# Interface changes in a minibinder against an enolase C-terminal domain-like protein

The target was an enolase C-terminal domain-like protein from Gammaproteobacteria.

Target sequence: ADDKVWVYAAGGYYYPGKDLTKLKAEMQSYLDRGYDVVKMKIGAVPLDEDIRRIEAVLEVVGDGRRLAVDANGRFDIKTAIAYAGAIKKYNLF

Starting binder: SNLSVEATAVFDKKEEILNITLIVTDLDTGDVVEVDIPLVLKNDDDDRHVLLVTLPSGEVLIVIVDDKKGTVTVYLVDDGEAIFLAKTDIQ

The two are predicted to dock like this:
């Protein structure tokens, strides 16, 4: 079957001046456009800051199954393991 | 945890979407889960992606997409280690 429902909004990038309010507004705009899943970039700030970013987006989407995360190319296996442990409780996509 | 993974990855040039399908079998229970990951590459400058995918069981997979090598590699996170499960070429 043609599964267009699985196409997520590719967003959640870092940029100067982007605070959590702007991140949440961006994610809300994707939901308003009908996306079931949104994707955000991780790995460019310390883990605790990325956790705050993830939690902010979860407030918008309401369900971890609607949030996917994608680290940049500098993200090594050891960092991926640490992130996996820290985010397991959110049941992300 | 005792998992087997069959991975396929097919790039849709028209939509610029990499369609990754993981068929995950729990070798202890026989349960099978299909995970579909439509990775959108349009306007994404990274040539390597690390995706953290949570299974219904709560287990986390690390899915590494290497655009330069044209491969997708899957690991299971278990007790602070990454256990290799599968590697496939992007078609």
């Amino acid at each position: 079957a043609d599964d267009k429902v699985w196409v997520y909004a590719a967003g959640g990038y870092y940029y100067p001046g982007k605070d959590l309010t702007k991140l949440k507004a961006e994610m809300q705009s994707y939901l308003d456009r009908g996306y079931d899943v949104v994707k955000m970039k991780i790995g460019a700030v310390p883990l605790d800051e990325d956790i705050r970013r993830i939690e902010a987006v979860l407030e918008v989407v309401g369900d971890g199954r609607r949030l996917a995360v994608d680290a940049n190319g500098r993200f090594d296996i050891k960092t991926a393991i640490a992130y996996a442990g820290a985010i397991k409780k959110y049941n992300l996509f | 945890s005792n998992l087997s993974v069959e991975a396929t990855a097919v790039f849709d040039k028209k939509e610029e979407i990499l369609n990754i399908t993981l068929i995950v079998t729990d070798l202890d229970t026989g349960d099978v889960v299909e995970v579909d990951i439509p990775l959108v590459l349009k306007n994404d400058d990274d040539d390597r992606h690390v995706l953290l995918v949570t299974l219904p069981s709560g287990e986390v997979l690390i899915v590494i997409v290497d655009d330069k090598k044209g491969t997708v590699t899957v690991y299971l996170v278990d007790d602070g280690e990454a256990i290799f499960l599968a590697k496939t070429d992007i078609q």

Every structure and binding outcome described here came from computation, not from experimental measurement.

## Mutant 1

Binder glutamate 15, a loop residue with no stable target contact, was changed to threonine. The binder was predicted to hold the target about as firmly, and the starting design remained the incumbent. Thr15 found no partner either, which probably explains why losing the charge mattered little.

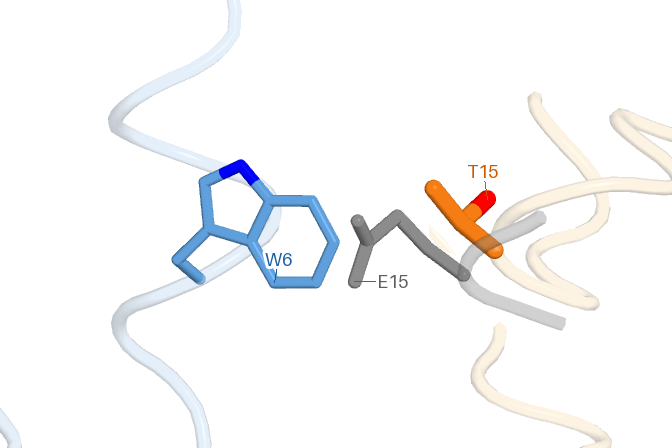
Glutamate 15 to threonine near target Trp6, with the old side chain in gray, the new one in orange and the target in blue. Each close-up shows one of several predicted models, with close polar atoms joined by dashes; the text follows the consensus of the predictions, so the two can differ.

## Mutant 2

Binder strand 4 took two changes, valine 53 to lysine and threonine 54 to asparagine. Val53 had grazed target Phe93, while Thr54 had rested against target Asn91 and made a backbone hydrogen bond to Arg65.

The pair helped predicted binding, and this mutant became the incumbent. Lys53 lay against target Phe93, despite the nearby positive charge of Arg65. Asn54 kept the contact with target Asn91 and hydrogen-bonded to the Lys88 backbone. Either lysine's long hydrocarbon stem or the new amide could have supplied the gain.

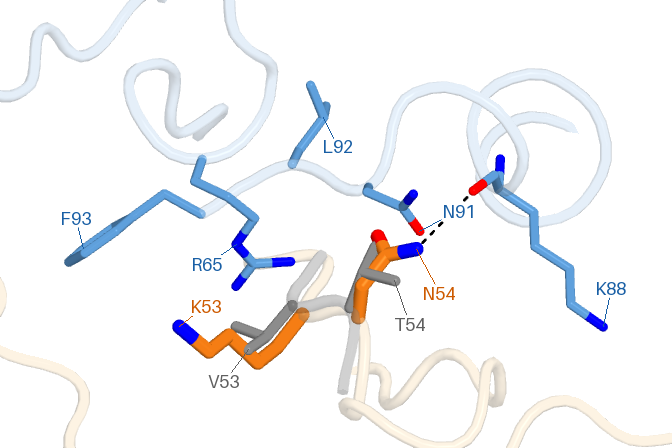
Valine 53 to lysine and threonine 54 to asparagine, with target Arg65, Lys88, Asn91, Leu92 and Phe93.

## Mutant 3

Binder glutamate 81, on strand 7 and in marginal contact with the target's Ile81, was changed to glutamine. According to the structural model, this left binding essentially unaffected, and the incumbent stayed. The amide remained as peripheral as the acid had been.

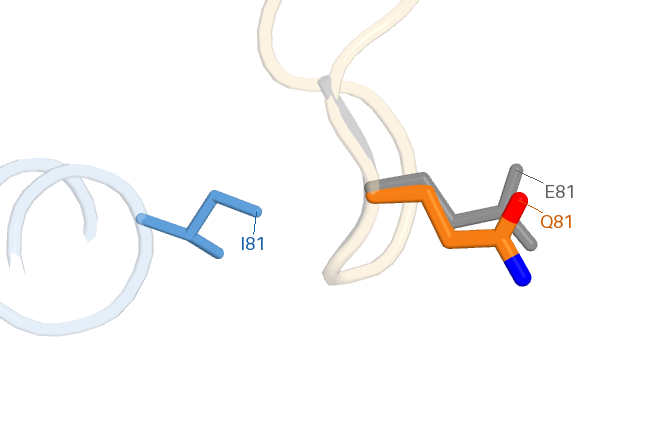
Binder glutamate 81 to glutamine, beside target Ile81.

## Mutant 4

This mutant combined leucine 39 to proline on binder strand 3 with leucine 52 to phenylalanine on strand 4. Leu39 had skimmed target Tyr8, Lys39 and Asp70, and Leu52 had sat against target Tyr83 and Ile87.

The model expected binding to hold, and neither change was kept. Phe52 additionally reached target Val69, Phe75, Ala80 and Ala84, while Pro39 took over binder Val40's backbone hydrogen bond and packing with target Tyr8. The broader hydrophobic contact brought no net benefit, although the changes may have offset each other.

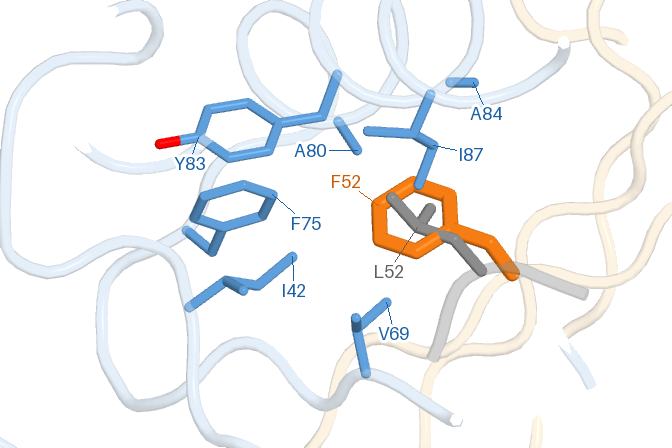
Leucine 52 to phenylalanine, among target Val69, Phe75, Ala80, Tyr83, Ala84 and Ile87.

## Mutant 5

Binder proline 38, which rested on target Val7 from strand 3, was changed to tyrosine. The binder was predicted to hold the target far less firmly, so proline stayed.

Tyr38 lay against target Lys4 and Trp6 and paired with the Val7 backbone. Binder Val40 lost its hydrogen bond to target Tyr8, and binder Asp44 its salt bridge to target Lys41. The large ring may have shifted this stretch of the target.

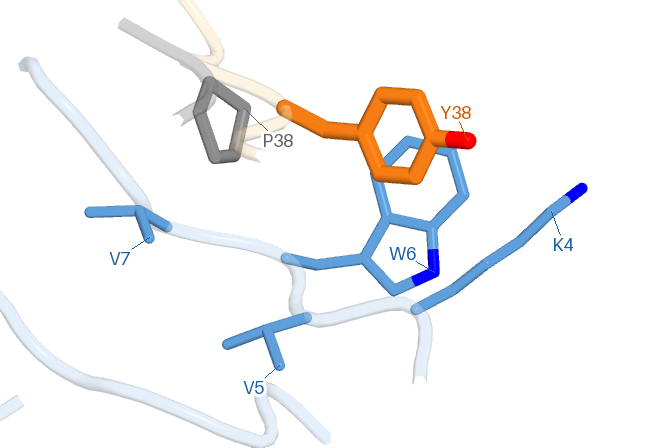
Proline 38 to tyrosine, with target Lys4, Val5, Trp6 and Val7.

## Mutant 6

Binder valine 50, on strand 4, was changed to methionine. Valine had paired backbones with target Ala71 and leaned on Phe75. The change hurt predicted binding and was dropped. Met50 made the same contacts, so the longer, more flexible chain may have cost more to order while reaching nothing new.

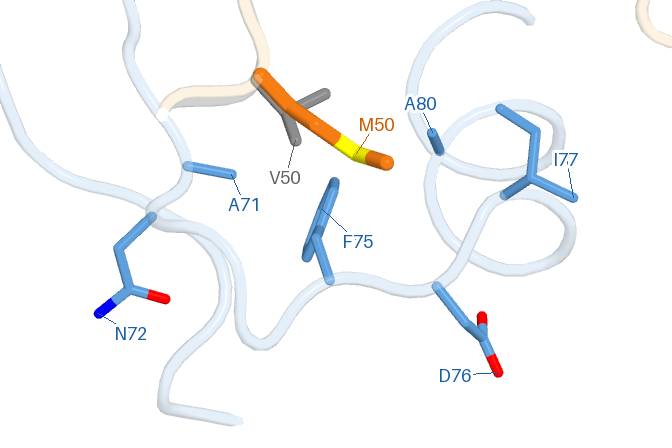
Valine 50 to methionine, near target Ala71, Phe75, Ile77 and Ala80.

## Mutant 7

Valine 40 to asparagine on binder strand 3 came with glutamate 81 to proline on strand 7. Val40 had held target Tyr8 through packing and a backbone hydrogen bond, and Glu81 had only brushed target Ile81.

According to the structural model, the pair greatly decreased binding, and the incumbent stood. Asn40 still touched target Tyr8 but lacked the hydrogen bond, and Pro81 had no lasting contact. A polar group against the aromatic ring, a proline distorting its strand, or both could have been responsible.

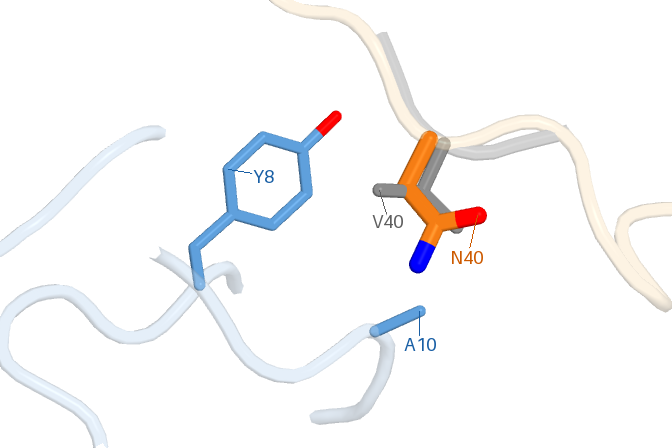
Valine 40 to asparagine, with target Tyr8 and Ala10.

## Mutant 8

Leucine 39 to asparagine on binder strand 3 was paired with glycine 58 to isoleucine on strand 5. Leu39 had lightly touched target Tyr8, Lys39 and Asp70, as Gly58 had target Lys88.

The model expected binding to fall sharply, and both were discarded. Asn39 grazed target Trp6 and Tyr8, Ile58 stayed marginal, and binder Val40 lost its hydrogen bond to target Tyr8. A disturbed strand 3 was one plausible cause, and strain from replacing glycine with a branched residue was another.

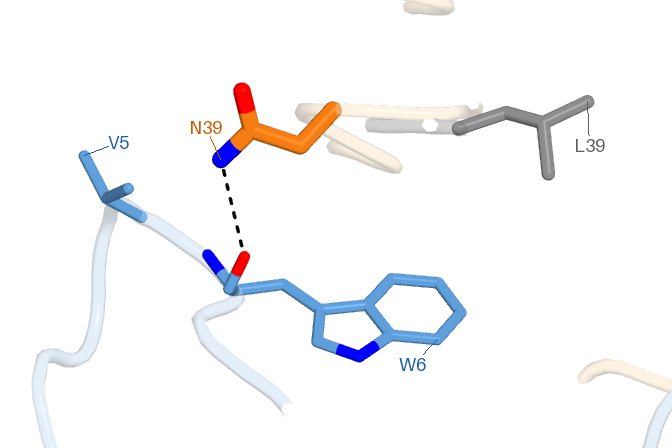
Leucine 39 to asparagine near target Val5 and Trp6, with the old binder overlaid on the new pose.

## Mutant 9

Binder valine 50, the strand 4 residue contacting target Ala71 and Phe75, was changed to tryptophan. With this change, the modelled binder held the target more firmly and became the incumbent.

Trp50 kept the backbone pairing and spread across target Ala71, Phe75, Asp76, Ile77 and Ala80. Binder Asn54 also engaged target Leu92, though binder Arg48 lost a hydrogen bond to target Gly73. The broad, rigid indole probably covered a surface between loop and helix that neither valine nor methionine had filled.

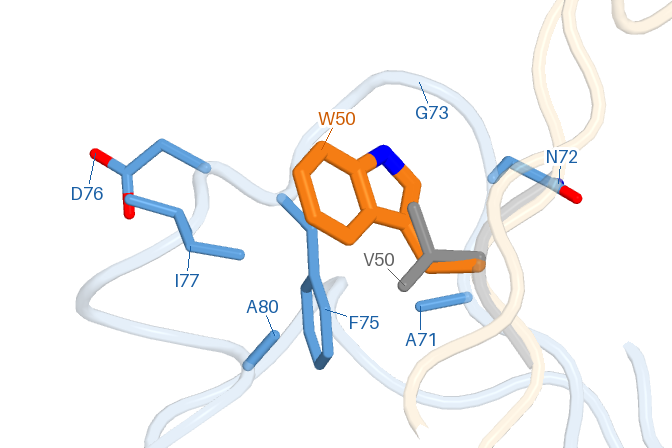
Valine 50 to tryptophan, with target Ala71, Phe75, Asp76, Ile77 and Ala80.

## Mutant 10

Binder glutamate 15, whose loop now just reached target Val5, was changed to aspartate. The change was neutral for predicted binding and was not kept. Asp15 made the same faint contact, again suggesting that this position contributed little.

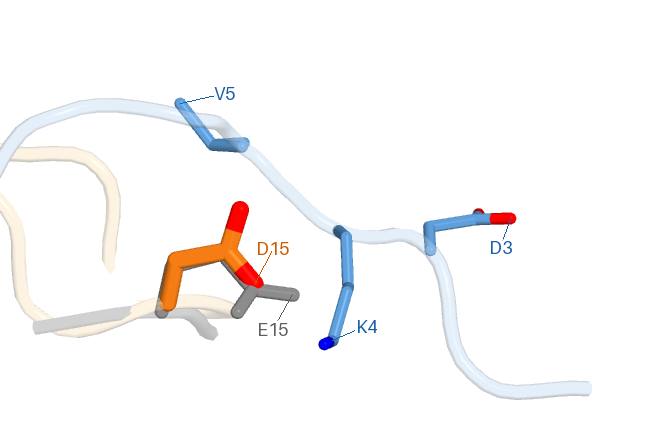
Glutamate 15 to aspartate, near target Asp3, Lys4 and Val5.

## Mutant 11

Binder isoleucine 17, on strand 2 and without a consistent target partner, was changed to arginine. The structural model found binding about the same, so the incumbent remained. Arg17 extended toward target Lys4 and Val5, apparently too glancingly to matter.

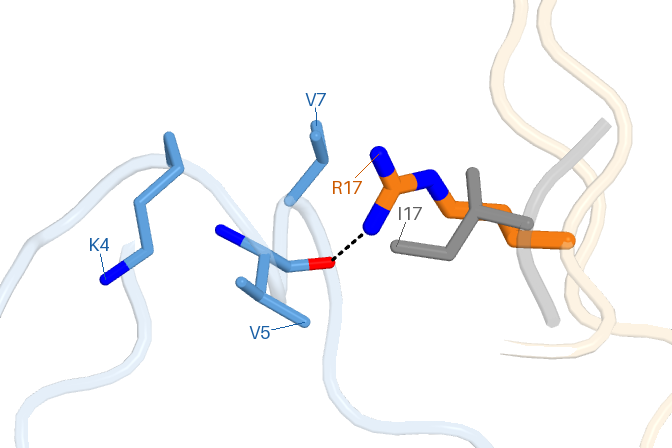
Isoleucine 17 to arginine, near target Lys4, Val5 and Val7.

## Mutant 12

Binder aspartate 67, in a loop with no persistent target contact, was changed to leucine. The model expected binding to rise substantially, and this mutant became the incumbent.

Leu67 did not engage the target either. Elsewhere, binder Pro38 gained contact with target Phe93, while binder Trp50 added backbone pairing with target Asn72 and traded packing against Ala71 for Gly73. Leucine may have acted indirectly through the binder's conformation, but its own contacts did not explain the gain.

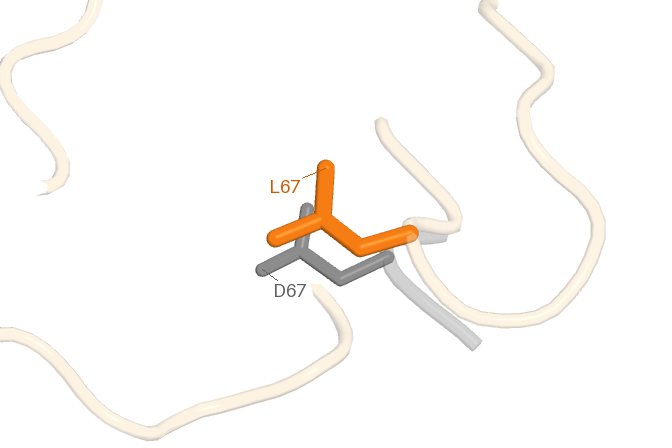
Aspartate 67 to leucine, with no target residue near enough to draw.

## Mutant 13

Binder proline 38, now lying against target Val7 and Phe93, was changed to serine. With serine, the binder's predicted hold was far weaker, and the incumbent was retained.

Ser38 merely brushed target Tyr8, and binder Trp50 lost its hydrogen bonds to target Asn72 and Phe75. Small, polar serine probably supplied neither proline's nonpolar surface nor its backbone restraint.

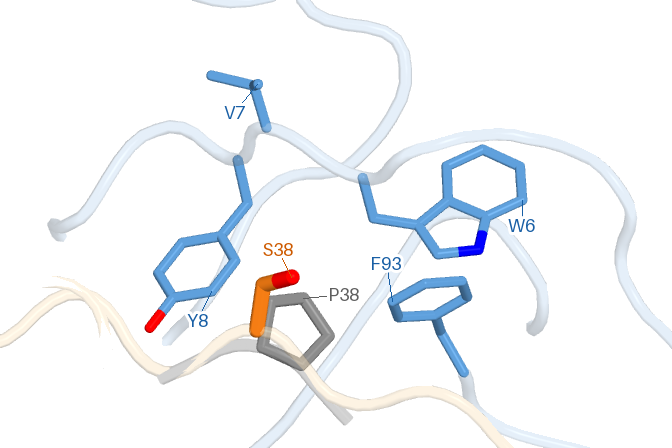
Proline 38 to serine, with target Trp6, Val7, Tyr8 and Phe93.

## Mutant 14

Binder valine 60, on strand 5, was changed to glutamate. Valine had nestled against Ala84, Ile87 and Lys88 of a target helix. The change hurt computed binding and was rejected.

Glu60 lost target Ile87 and formed no salt bridge with Lys88. Binder Trp50 also lost hydrogen bonds, and new salt bridges from binder Asp44 and Asp46 did not compensate. A carboxylate likely suited this largely nonpolar helix face poorly.

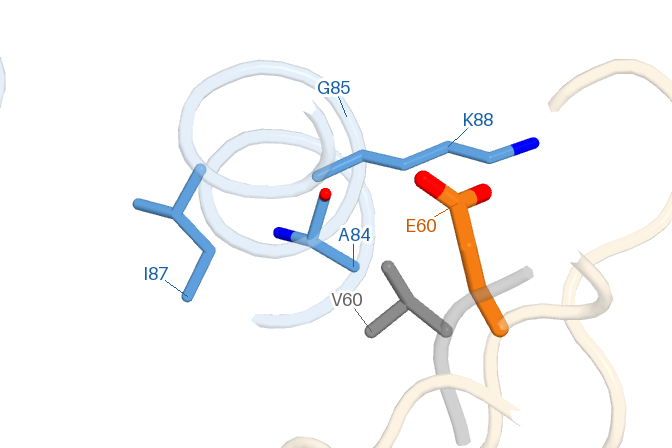
Valine 60 to glutamate, with target Ala84, Ile87 and Lys88.

## Mutant 15

Binder proline 38, the strand 3 partner of target Val7 and Phe93, was changed to phenylalanine. According to the structural model, binding decreased greatly, and proline was kept.

Phe38 instead met target Trp6 and made a backbone hydrogen bond to Tyr8, while binder Asn54 lost its backbone pairing with target Leu92. Together with tyrosine and serine, this suggested that proline's compact, constrained shape mattered more than hydrophobicity alone.

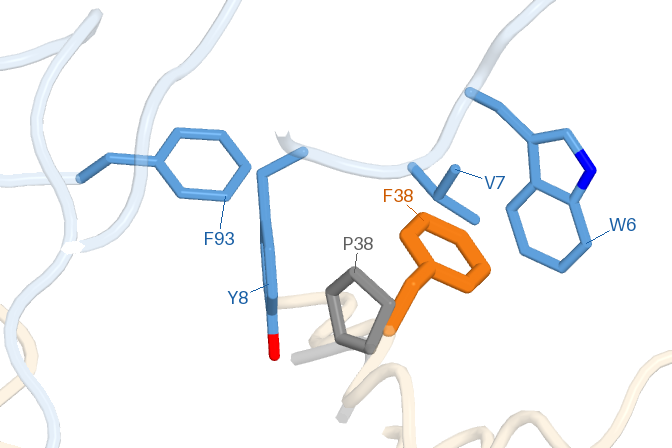
Proline 38 to phenylalanine, with target Trp6, Val7, Tyr8 and Phe93.

## Mutant 16

Lysine 42 to serine in a binder loop came with lysine 53 to isoleucine on strand 4. Lys42 had had no regular partner, and Lys53 had lain on target Phe93 near Arg65.

Binding was expected to fall steeply, and neither change was carried forward. Ser42 stayed free, and Ile53 scarcely reached target Phe93. Binder Pro38 slid from target Val7 and Phe93 to Trp6, and binder Asn54 lost its backbone pairing with target Leu92. Lost packing may have outweighed any relief of charge repulsion, though an effect of the serine could not be excluded.

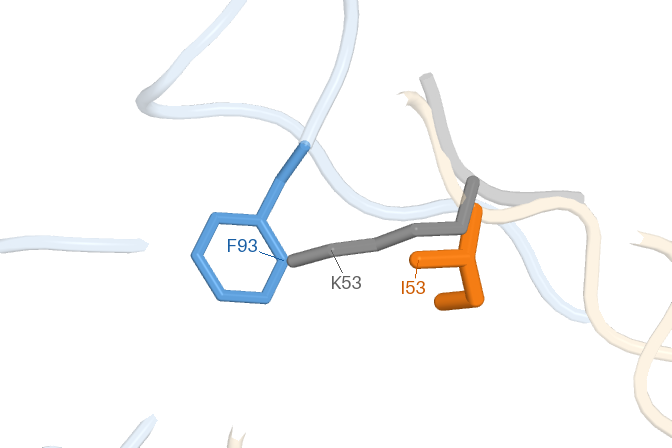
Lysine 53 to isoleucine, beside target Phe93.

## Mutant 17

Binder glutamate 59, on strand 5 at the fringe of target Lys88, was changed to glutamine. The binder was predicted to hold the target less firmly, and the incumbent stayed.

Gln59 was equally peripheral, but binder Pro38 lost target Phe93, and binder Asn54 its backbone pairing with target Leu92. The acid may have offered a longer-range attraction to the lysine, although the local contacts did not settle this.

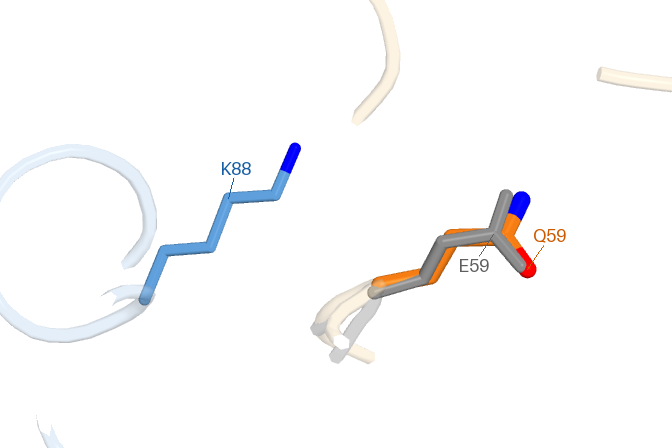
Glutamate 59 to glutamine, beside target Lys88.

## The final design and the target's preferences

Mutant 12 was the best design, carrying valine 50 to tryptophan, valine 53 to lysine, threonine 54 to asparagine and aspartate 67 to leucine. It was predicted to bind far better than the start, with a confidently modelled interface.

Final binder: SNLSVEATAVFDKKEEILNITLIVTDLDTGDVVEVDIPLVLKNDDDDRHWLLKNLPSGEVLIVIVDLKKGTVTVYLVDDGEAIFLAKTDIQ

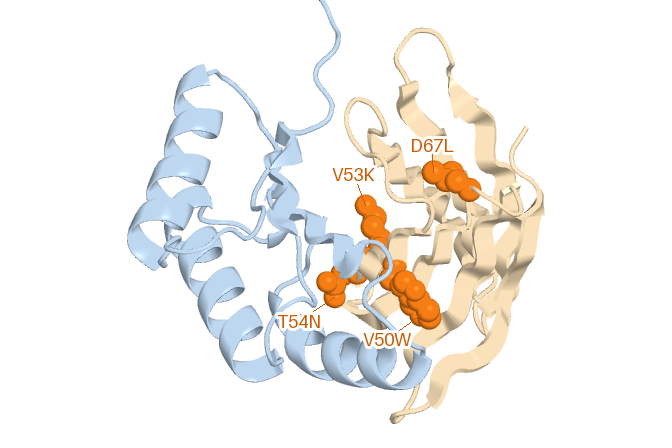
The final complex, with the target pale blue, the binder pale orange and the side chains that differ from the start as orange spheres.

The predictions favored an interface centered on binder strand 4. Position 50 did best as tryptophan, pairing with the backbone of target Ala71 and Asn72 and covering Phe75, Asp76, Ile77 and Ala80. Leucine sufficed at binder position 52. Binder Lys53 and Asn54 were favored as a pair, placing a long side chain on target Phe93 and an amide by the Lys88 and Leu92 backbones.

On either side, the predictions favored keeping binder Pro38 against target Val7 and Phe93, a backbone hydrogen bond from strand 3 to target Tyr8, and nonpolar binder Val60 on the target helix, with an acid at position 59. Leucine was strongly preferred to aspartate at binder position 67, for reasons that remained unclear.

They argued against aromatic residues or serine at binder position 38, methionine at 50 and a negative charge at 60. The single changes tried at peripheral positions 15, 17 and 81 made little predicted difference.